# Fitting a minibinder to the helices of a tetratricopeptide repeat protein

A helical surface that mixes small alanines, bulky aromatics and charged side chains poses a chemical problem: a partner must cover the greasy parts without crowding them or stranding polar groups away from water. Here the surface belonged to a tetratricopeptide repeat protein from Zoogloea sp., and the partner was a 94-residue minibinder. Every structure and binding effect described here was computed, not measured.

Target sequence, possibly a single domain: LSLSLDNLGQVAWARGALDEAETAYRESLDLRRQLAASGPDLPGAQDDLGYSLILLGLVEALRGELGLLREAETVLGALVRRFPDNPGYRAHWEQSKAALSAANDGPPAAGTSPA

Starting binder: SREARKERFRRKFEKFGERIAKRSGLSSEDFERQQERFADAMSSLLKFFPLDDDDFDDALNPLFSDEVFEQLPPDEPEAAYAILLAKFMQLLPR

A model of the two together, with the target as the first chain:
Amino acid sequence: LSLSLDNLGQVAWARGALDEAETAYRESLDLRRQLAASGPDLPGAQDDLGYSLILLGLVEALRGELGLLREAETVLGALVRRFPDNPGYRAHWEQSKAALSAANDGPPAAGTSPA
Amino acid sequence: SREARKERFRRKFEKFGERIAKRSGLSSEDFERQQERFADAMSSLLKFFPLDDDDFDDALNPLFSDEVFEQLPPDEPEAAYAILLAKFMQLLPR
């Protein structure tokens, strides 16, 4: 169910229908929080949670709310520390840092070029 | 090379961003800060794209298309950039 909601949100965002994307992403995030809470030792559930937090977090950042993006970085950072050689987890973590940097004037995370 | 990829990306992004700014009426200073932040964020993720330069351009060209531009909110450039970042992330491996 949550993968279908993520797909619906991605399609809506691709069309610029931000309110539809937000609704789908929020429902998906709620489900992924429930799954992560019921299986805290399942790294796949944490990875899915982190990705959902990025997607909705970008929407919330437009409203000045960075909490979801910060949570994504925390969840995915912990996952990378547990599995440092997993390239998928690292890619998602880097996406969370990129999203935070784009939404925030604070210090850049990783991959920011000196200008 | 990676530096050539970054340069090609930035040229496409800057040209596309000028269209966004022109349509929105955003002030020059506010626009440049937003554009720089999103350009830097997307540039930091280029290392996750396929290494084949032909595939790289084929993956990026639809992102900066007229179809995408017409879908973006005309009066909210920060929202437009956030949508672009999300679309860009969809090009990366899940």

The binder met the target mainly through its second and fifth helices and its tail. Each candidate added three mutations to the current lead, initially the starting binder, so individual effects could only be inferred. Residues belong to the binder unless assigned to the target.

## E to Q at position 78, A to L at 82, L to D at 92

E78 grazed target L62, A82 rested against it, and L92 lay on target Q95. Computed binding went down. L82 reached target A61, L62 and A103, but Q78 and D92 found no lasting partners. Losing the tail's nonpolar contact may have outweighed leucine's reach.

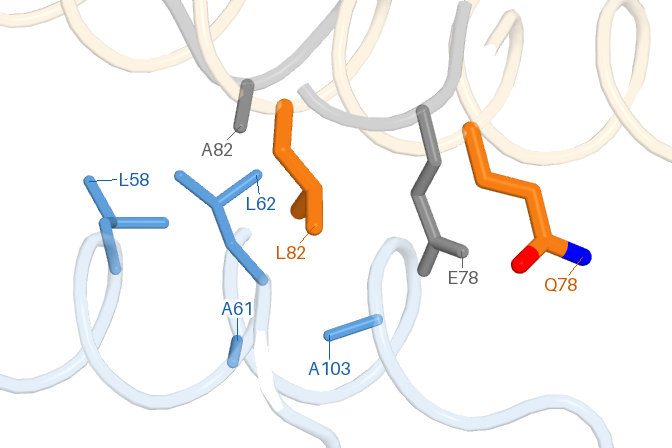
Positions 82 and 78 (A to L, E to Q) near target A61, L62 and A103, with old side chains gray, new ones orange and the target blue. Each close-up shows one of several predicted models, with close polar atoms joined by dashes; the text follows the consensus of the predictions, so the two can differ.

## F to E at position 38, S to E at 44, R to K at 94

F38 covered target A102, and S44 brushed target A98. R94 formed a salt bridge with target D48 and lay against target Y51, despite the like charge of target R32 nearby. The modelled interface deteriorated sharply, leaving no reliable placement. Carboxylates beside alanines would probably shed water without compensation.

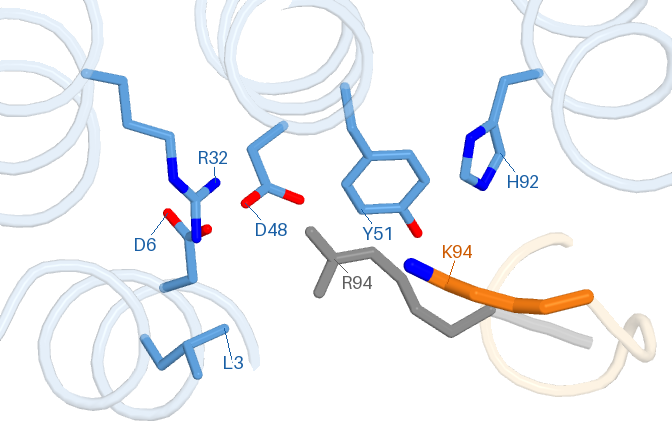
R to K at position 94, overlaid on the earlier pose, near target R32, D48 and Y51.

## R to Q at position 37, F to Y at 38, L to W at 85

R37 hydrogen-bonded to the backbone of target A102, F38 covered that alanine, and L85 touched target A99. This candidate was inferior by the score. Y38 kept its contact and W85 spread across target L58, A98 and A99, but Q37 lacked the hydrogen bond. M89 also left target Q95, perhaps displaced by tryptophan.

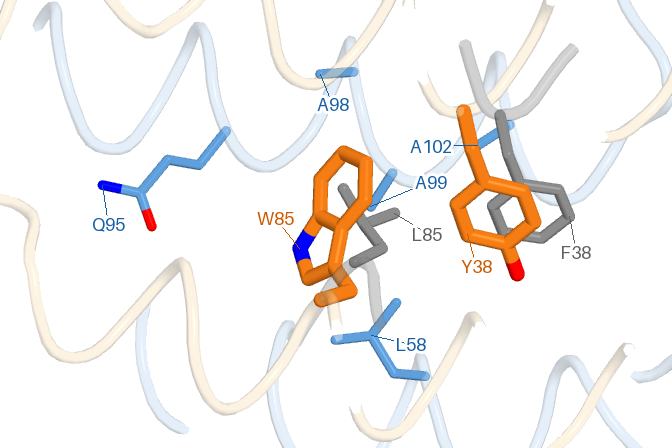
L to W at position 85 and F to Y at 38, near target L58, A99 and A102.

## R to E at position 37, L to D at 45, Q to R at 71

R37 bonded to the target backbone, L45 nestled among target E94, Q95 and A98, and Q71 skimmed target A14 and R15. The combination was predicted to be very harmful, and no dependable pose emerged. Each new charge risked repulsion: E37 from target D105, D45 from target E94, and R71 from target R15.

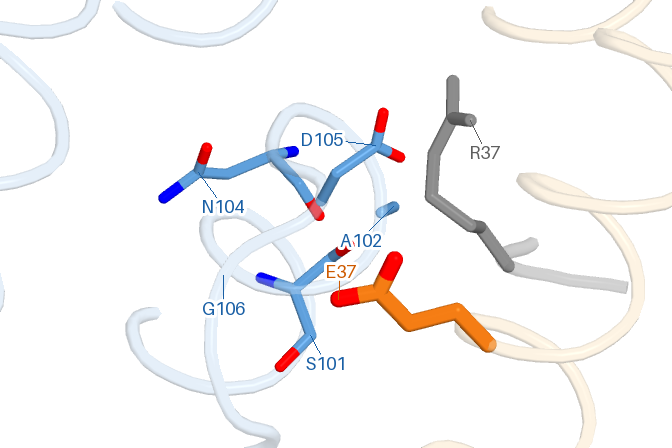
R to E at position 37, overlaid on the earlier pose, near target A102 and D105.

## E to Q at position 36, F to E at 48, E to S at 78

E36 had no stable partner, F48 leaned on target A91 and E94, and E78 grazed target L62. Computed binding fell steeply, with no convincing arrangement of the chains. The likeliest cause was replacing an aromatic ring with an acid beside the target's own glutamate.

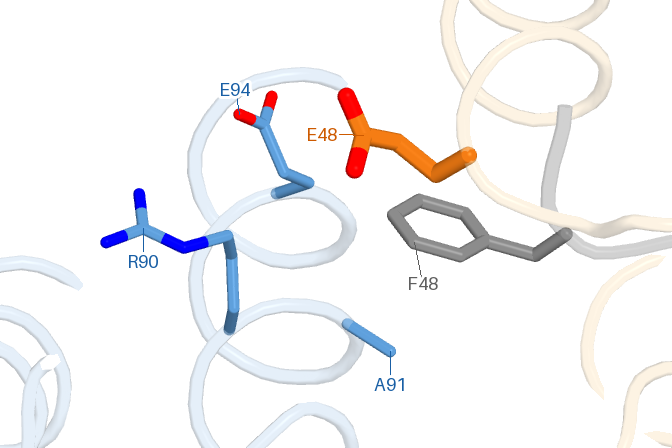
F to E at position 48, overlaid on the earlier pose, near target A91 and E94.

## Q to N at position 90, L to F at 92, R to K at 94

Q90 touched target Q10, L92 met target Q95, and R94 paired with target D48. Although chemically conservative, the candidate was far inferior by the score, and its placement was uncertain. Both candidates carrying K94 had now fared badly, suggesting that arginine's flat guanidinium offered more than charge.

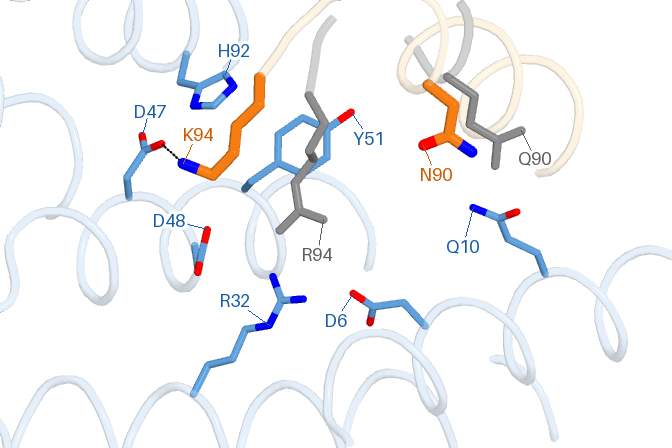
R to K at position 94 and Q to N at 90, near target Q10, D48 and Y51.

## R to I at position 37, F to W at 38, K to N at 47

R37 and F38 shared target A102, while K47 just reached target E94. The modelled interface deteriorated greatly. I37 and W38 still touched target A102, and new packing appeared elsewhere. However, isoleucine's side chain cannot hydrogen-bond, and two positive charges had vanished near target acids, which may have mattered more.

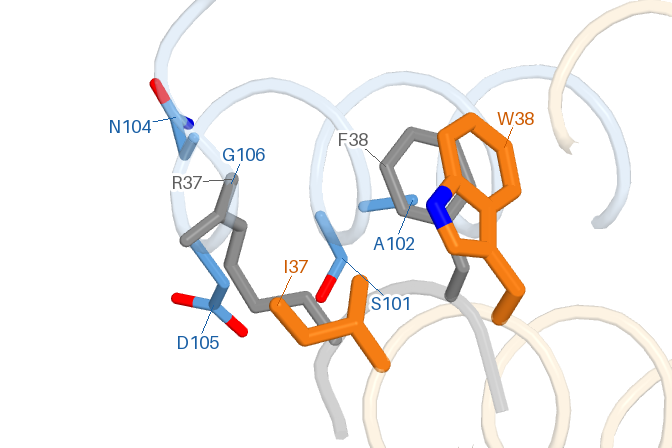
R to I at position 37 and F to W at 38, near target A102 and D105.

## Q to F at position 34, A to L at 82, A to H at 86

Q34 made no lasting contact, while A82 and A86 faced target L62 and W13, respectively. Computed binding went up, and this candidate became the current lead.

L82 again spanned target A61, L62 and A103. H86 fitted against target W13, Y25 and L58 and hydrogen-bonded to the tyrosine, while K87 bonded to the backbone of target W13. F34 stayed off the interface. The alanines had probably left space unfilled, and histidine supplied both a ring and a polar partner. L82 had also appeared in an inferior candidate, so its benefit depended on the accompanying mutations, if it was helpful at all.

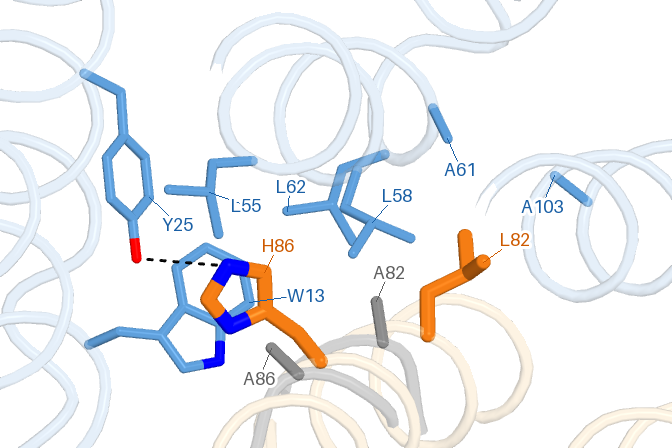
A to H at position 86 and A to L at 82, near target W13, Y25 and L62.

## F to I at position 48, H to Y at 86, P to N at 93

F48 lay on target A91 and E94, H86 bonded to target Y25, and P93 skirted target H92 and Q95. These mutations were predicted to be strongly harmful. I48 kept both partners, Y86 kept the hydrogen bond, and N93 added one to target Q95. Yet K87 lost its bonds to the target backbone and I83 left target L18, possibly because the longer tyrosine nudged their helix.

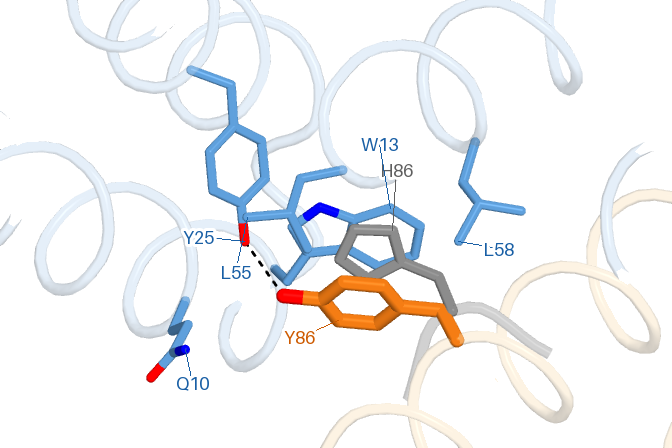
H to Y at position 86, near target W13, Y25 and L58.

## R to N at position 37, L to Y at 45, F to L at 48

R37 now also formed a salt bridge with target D105, while L45 and F48 flanked target E94. Computed binding dropped heavily, and the binder shifted. N37 touched only target S101, Y45 only target Q95, and L48 only target A91. Reshaping three contacts along one helix apparently unseated it.

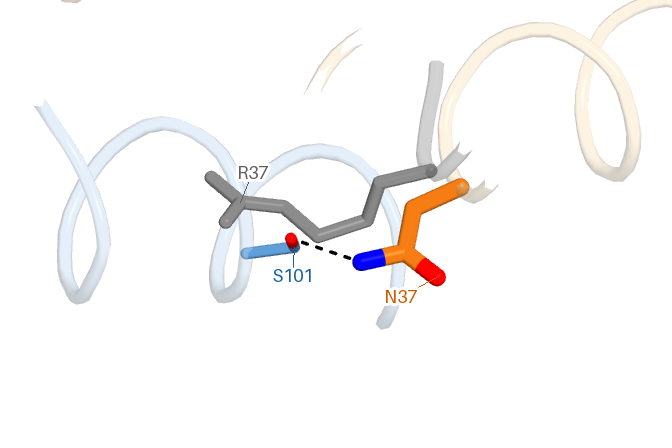
R to N at position 37 near target S101, with the old binder overlaid on the new pose.

## R to V at position 33, E to D at 78, Q to I at 90

R33 and E78 lightly touched target D105 and A103, respectively. Q90 lay against target Q10 and hydrogen-bonded to its backbone. The modelled interface improved, making this the current lead.

V33 and D78 had no steady partners, whereas I90 contacted both target Q10 and W13. Nonpolar cover for the tryptophan plausibly repaid the lost hydrogen bond, though the other mutations could have contributed.

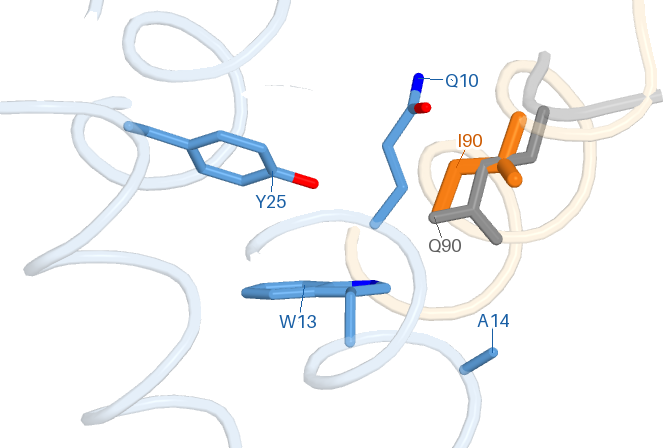
Q to I at position 90, near target Q10 and W13.

## F to Y at position 38, A to F at 41, I to M at 83

F38 sat on target A102 and A41 on target A98. I83 touched target W13, L18 and L62, with a backbone hydrogen bond to the tryptophan. By the score, this candidate was much inferior. M83 kept the packing without the bond, and F41 still met target A98, but Y38 and R37 lost packing against target A102. Phenylalanine may have wedged the helices apart.

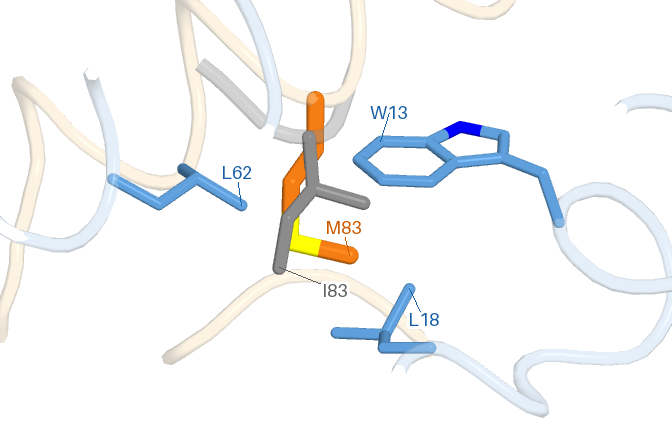
I to M at position 83, near target W13, L18 and L62.

## Q to V at position 71, M to I at 89, L to I at 92

Q71 skimmed the target around A14, M89 stretched across target Q95, A98 and A99, and L92 met target Q95. The set was predicted to be harmful. I92 held its contact, but V71 and I89 made only glancing ones, and I90 left target W13. Branched isoleucine probably lacked methionine's flexible reach.

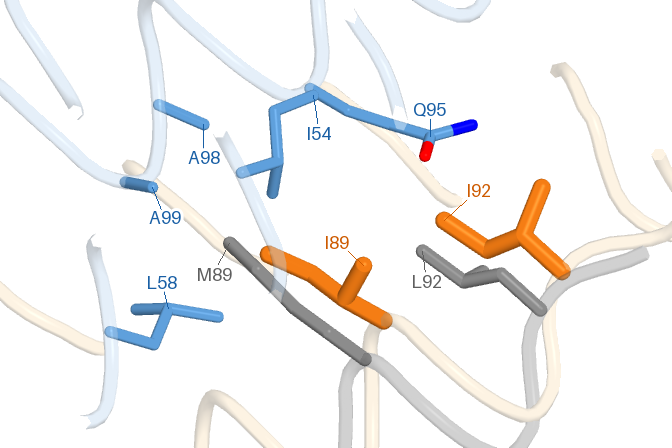
M to I at position 89 and L to I at 92, near target Q95, A98 and A99.

## L to Q at position 45, L to I at 85, R to V at 94

L45 contacted target E94, Q95 and A98, L85 made only light contacts, and R94 engaged target D48, Y51 and H92. Computed binding went far down. I85 remained marginal, Q45 retained only target Q95, and V94 lay against target A91 and H92. Losing both a nonpolar anchor and a salt bridge was the likely cost.

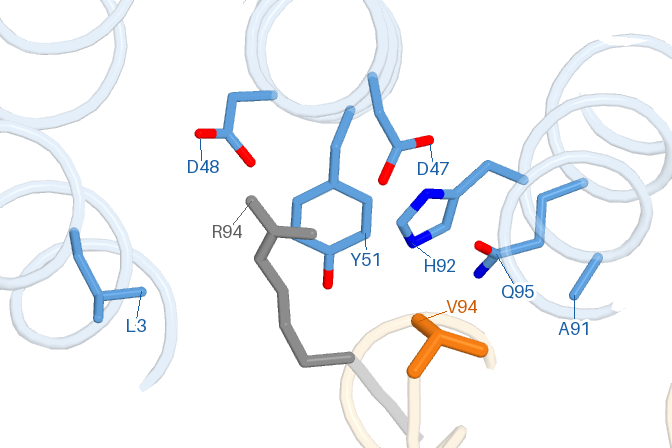
R to V at position 94, near target D48, Y51 and H92.

## Q to N at position 71, A to V at 79, I to L at 90

Q71 and A79 grazed target A14 and L62, respectively, while I90 covered target Q10 and W13. The modelled interface deteriorated markedly. N71 lost contact, V79 remained peripheral, and L90 kept only target Q10. I83 and K87 also lost their hydrogen bonds to target W13, suggesting that this patch was sensitive to shape as well as greasiness.

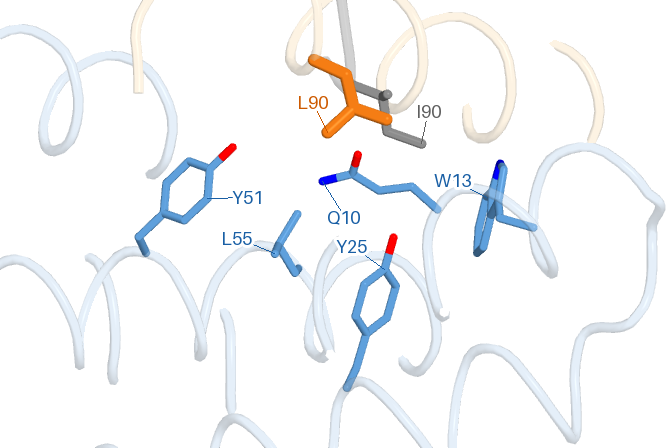
I to L at position 90, near target Q10 and W13.

## F to L at position 48, A to E at 79, I to H at 83

F48 touched target A91 and E94, A79 brushed target L62, and I83 joined target W13, L18 and L62. The candidate was inferior by the score. H83 hydrogen-bonded to target W13 but missed target L18, L48 kept only target A91, and K87 lost its bonds to the target backbone. E79 pressed against target L62, probably a poor home for an acid.

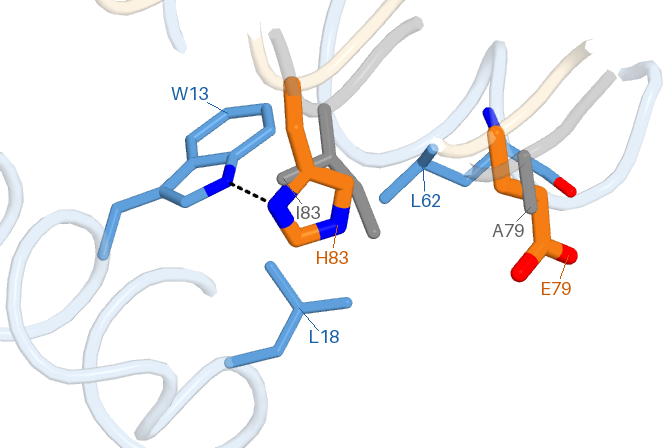
I to H at position 83 and A to E at 79, near target W13, L18 and L62.

## What the predictions favor

The best design was the lead carrying V33, F34, D78, L82, H86 and I90. It was far superior to the start by the score, and its interface was modelled with confidence.

Final binder: SREARKERFRRKFEKFGERIAKRSGLSSEDFEVFQERFADAMSSLLKFFPLDDDDFDDALNPLFSDEVFEQLPPDEPDAAYLILLHKFMILLPR

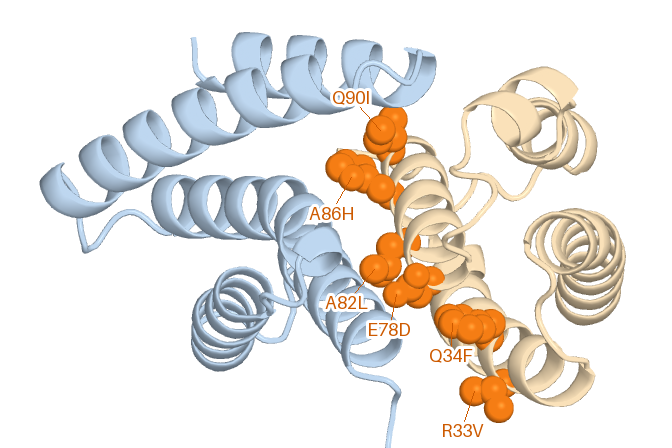
The final complex, with the target pale blue, the binder pale orange and side chains that differ from the start as orange spheres.

On the fifth helix, the predictions favored well-fitted nonpolar side chains: L82 and I83 at target L62, I90 at target W13, and flexible M89 near target A99. Among them, H86 offered a compact ring that could hydrogen-bond to target Y25, and K87 reached the target backbone.

On the second helix, they favored keeping F38, small A41, L45 and F48 along the target's alanine-rich face. Positive charges complemented the target's acids: R37 at target D105, K47 at target E94, and the tail's R94 at target D48.

The changes to avoid, judging from these combined mutations, were acids at nonpolar contacts, loss of either arginine, and extra bulk where the helices already met closely. Even similar side chains needed caution, since a retained local contact often came with lost hydrogen bonds nearby.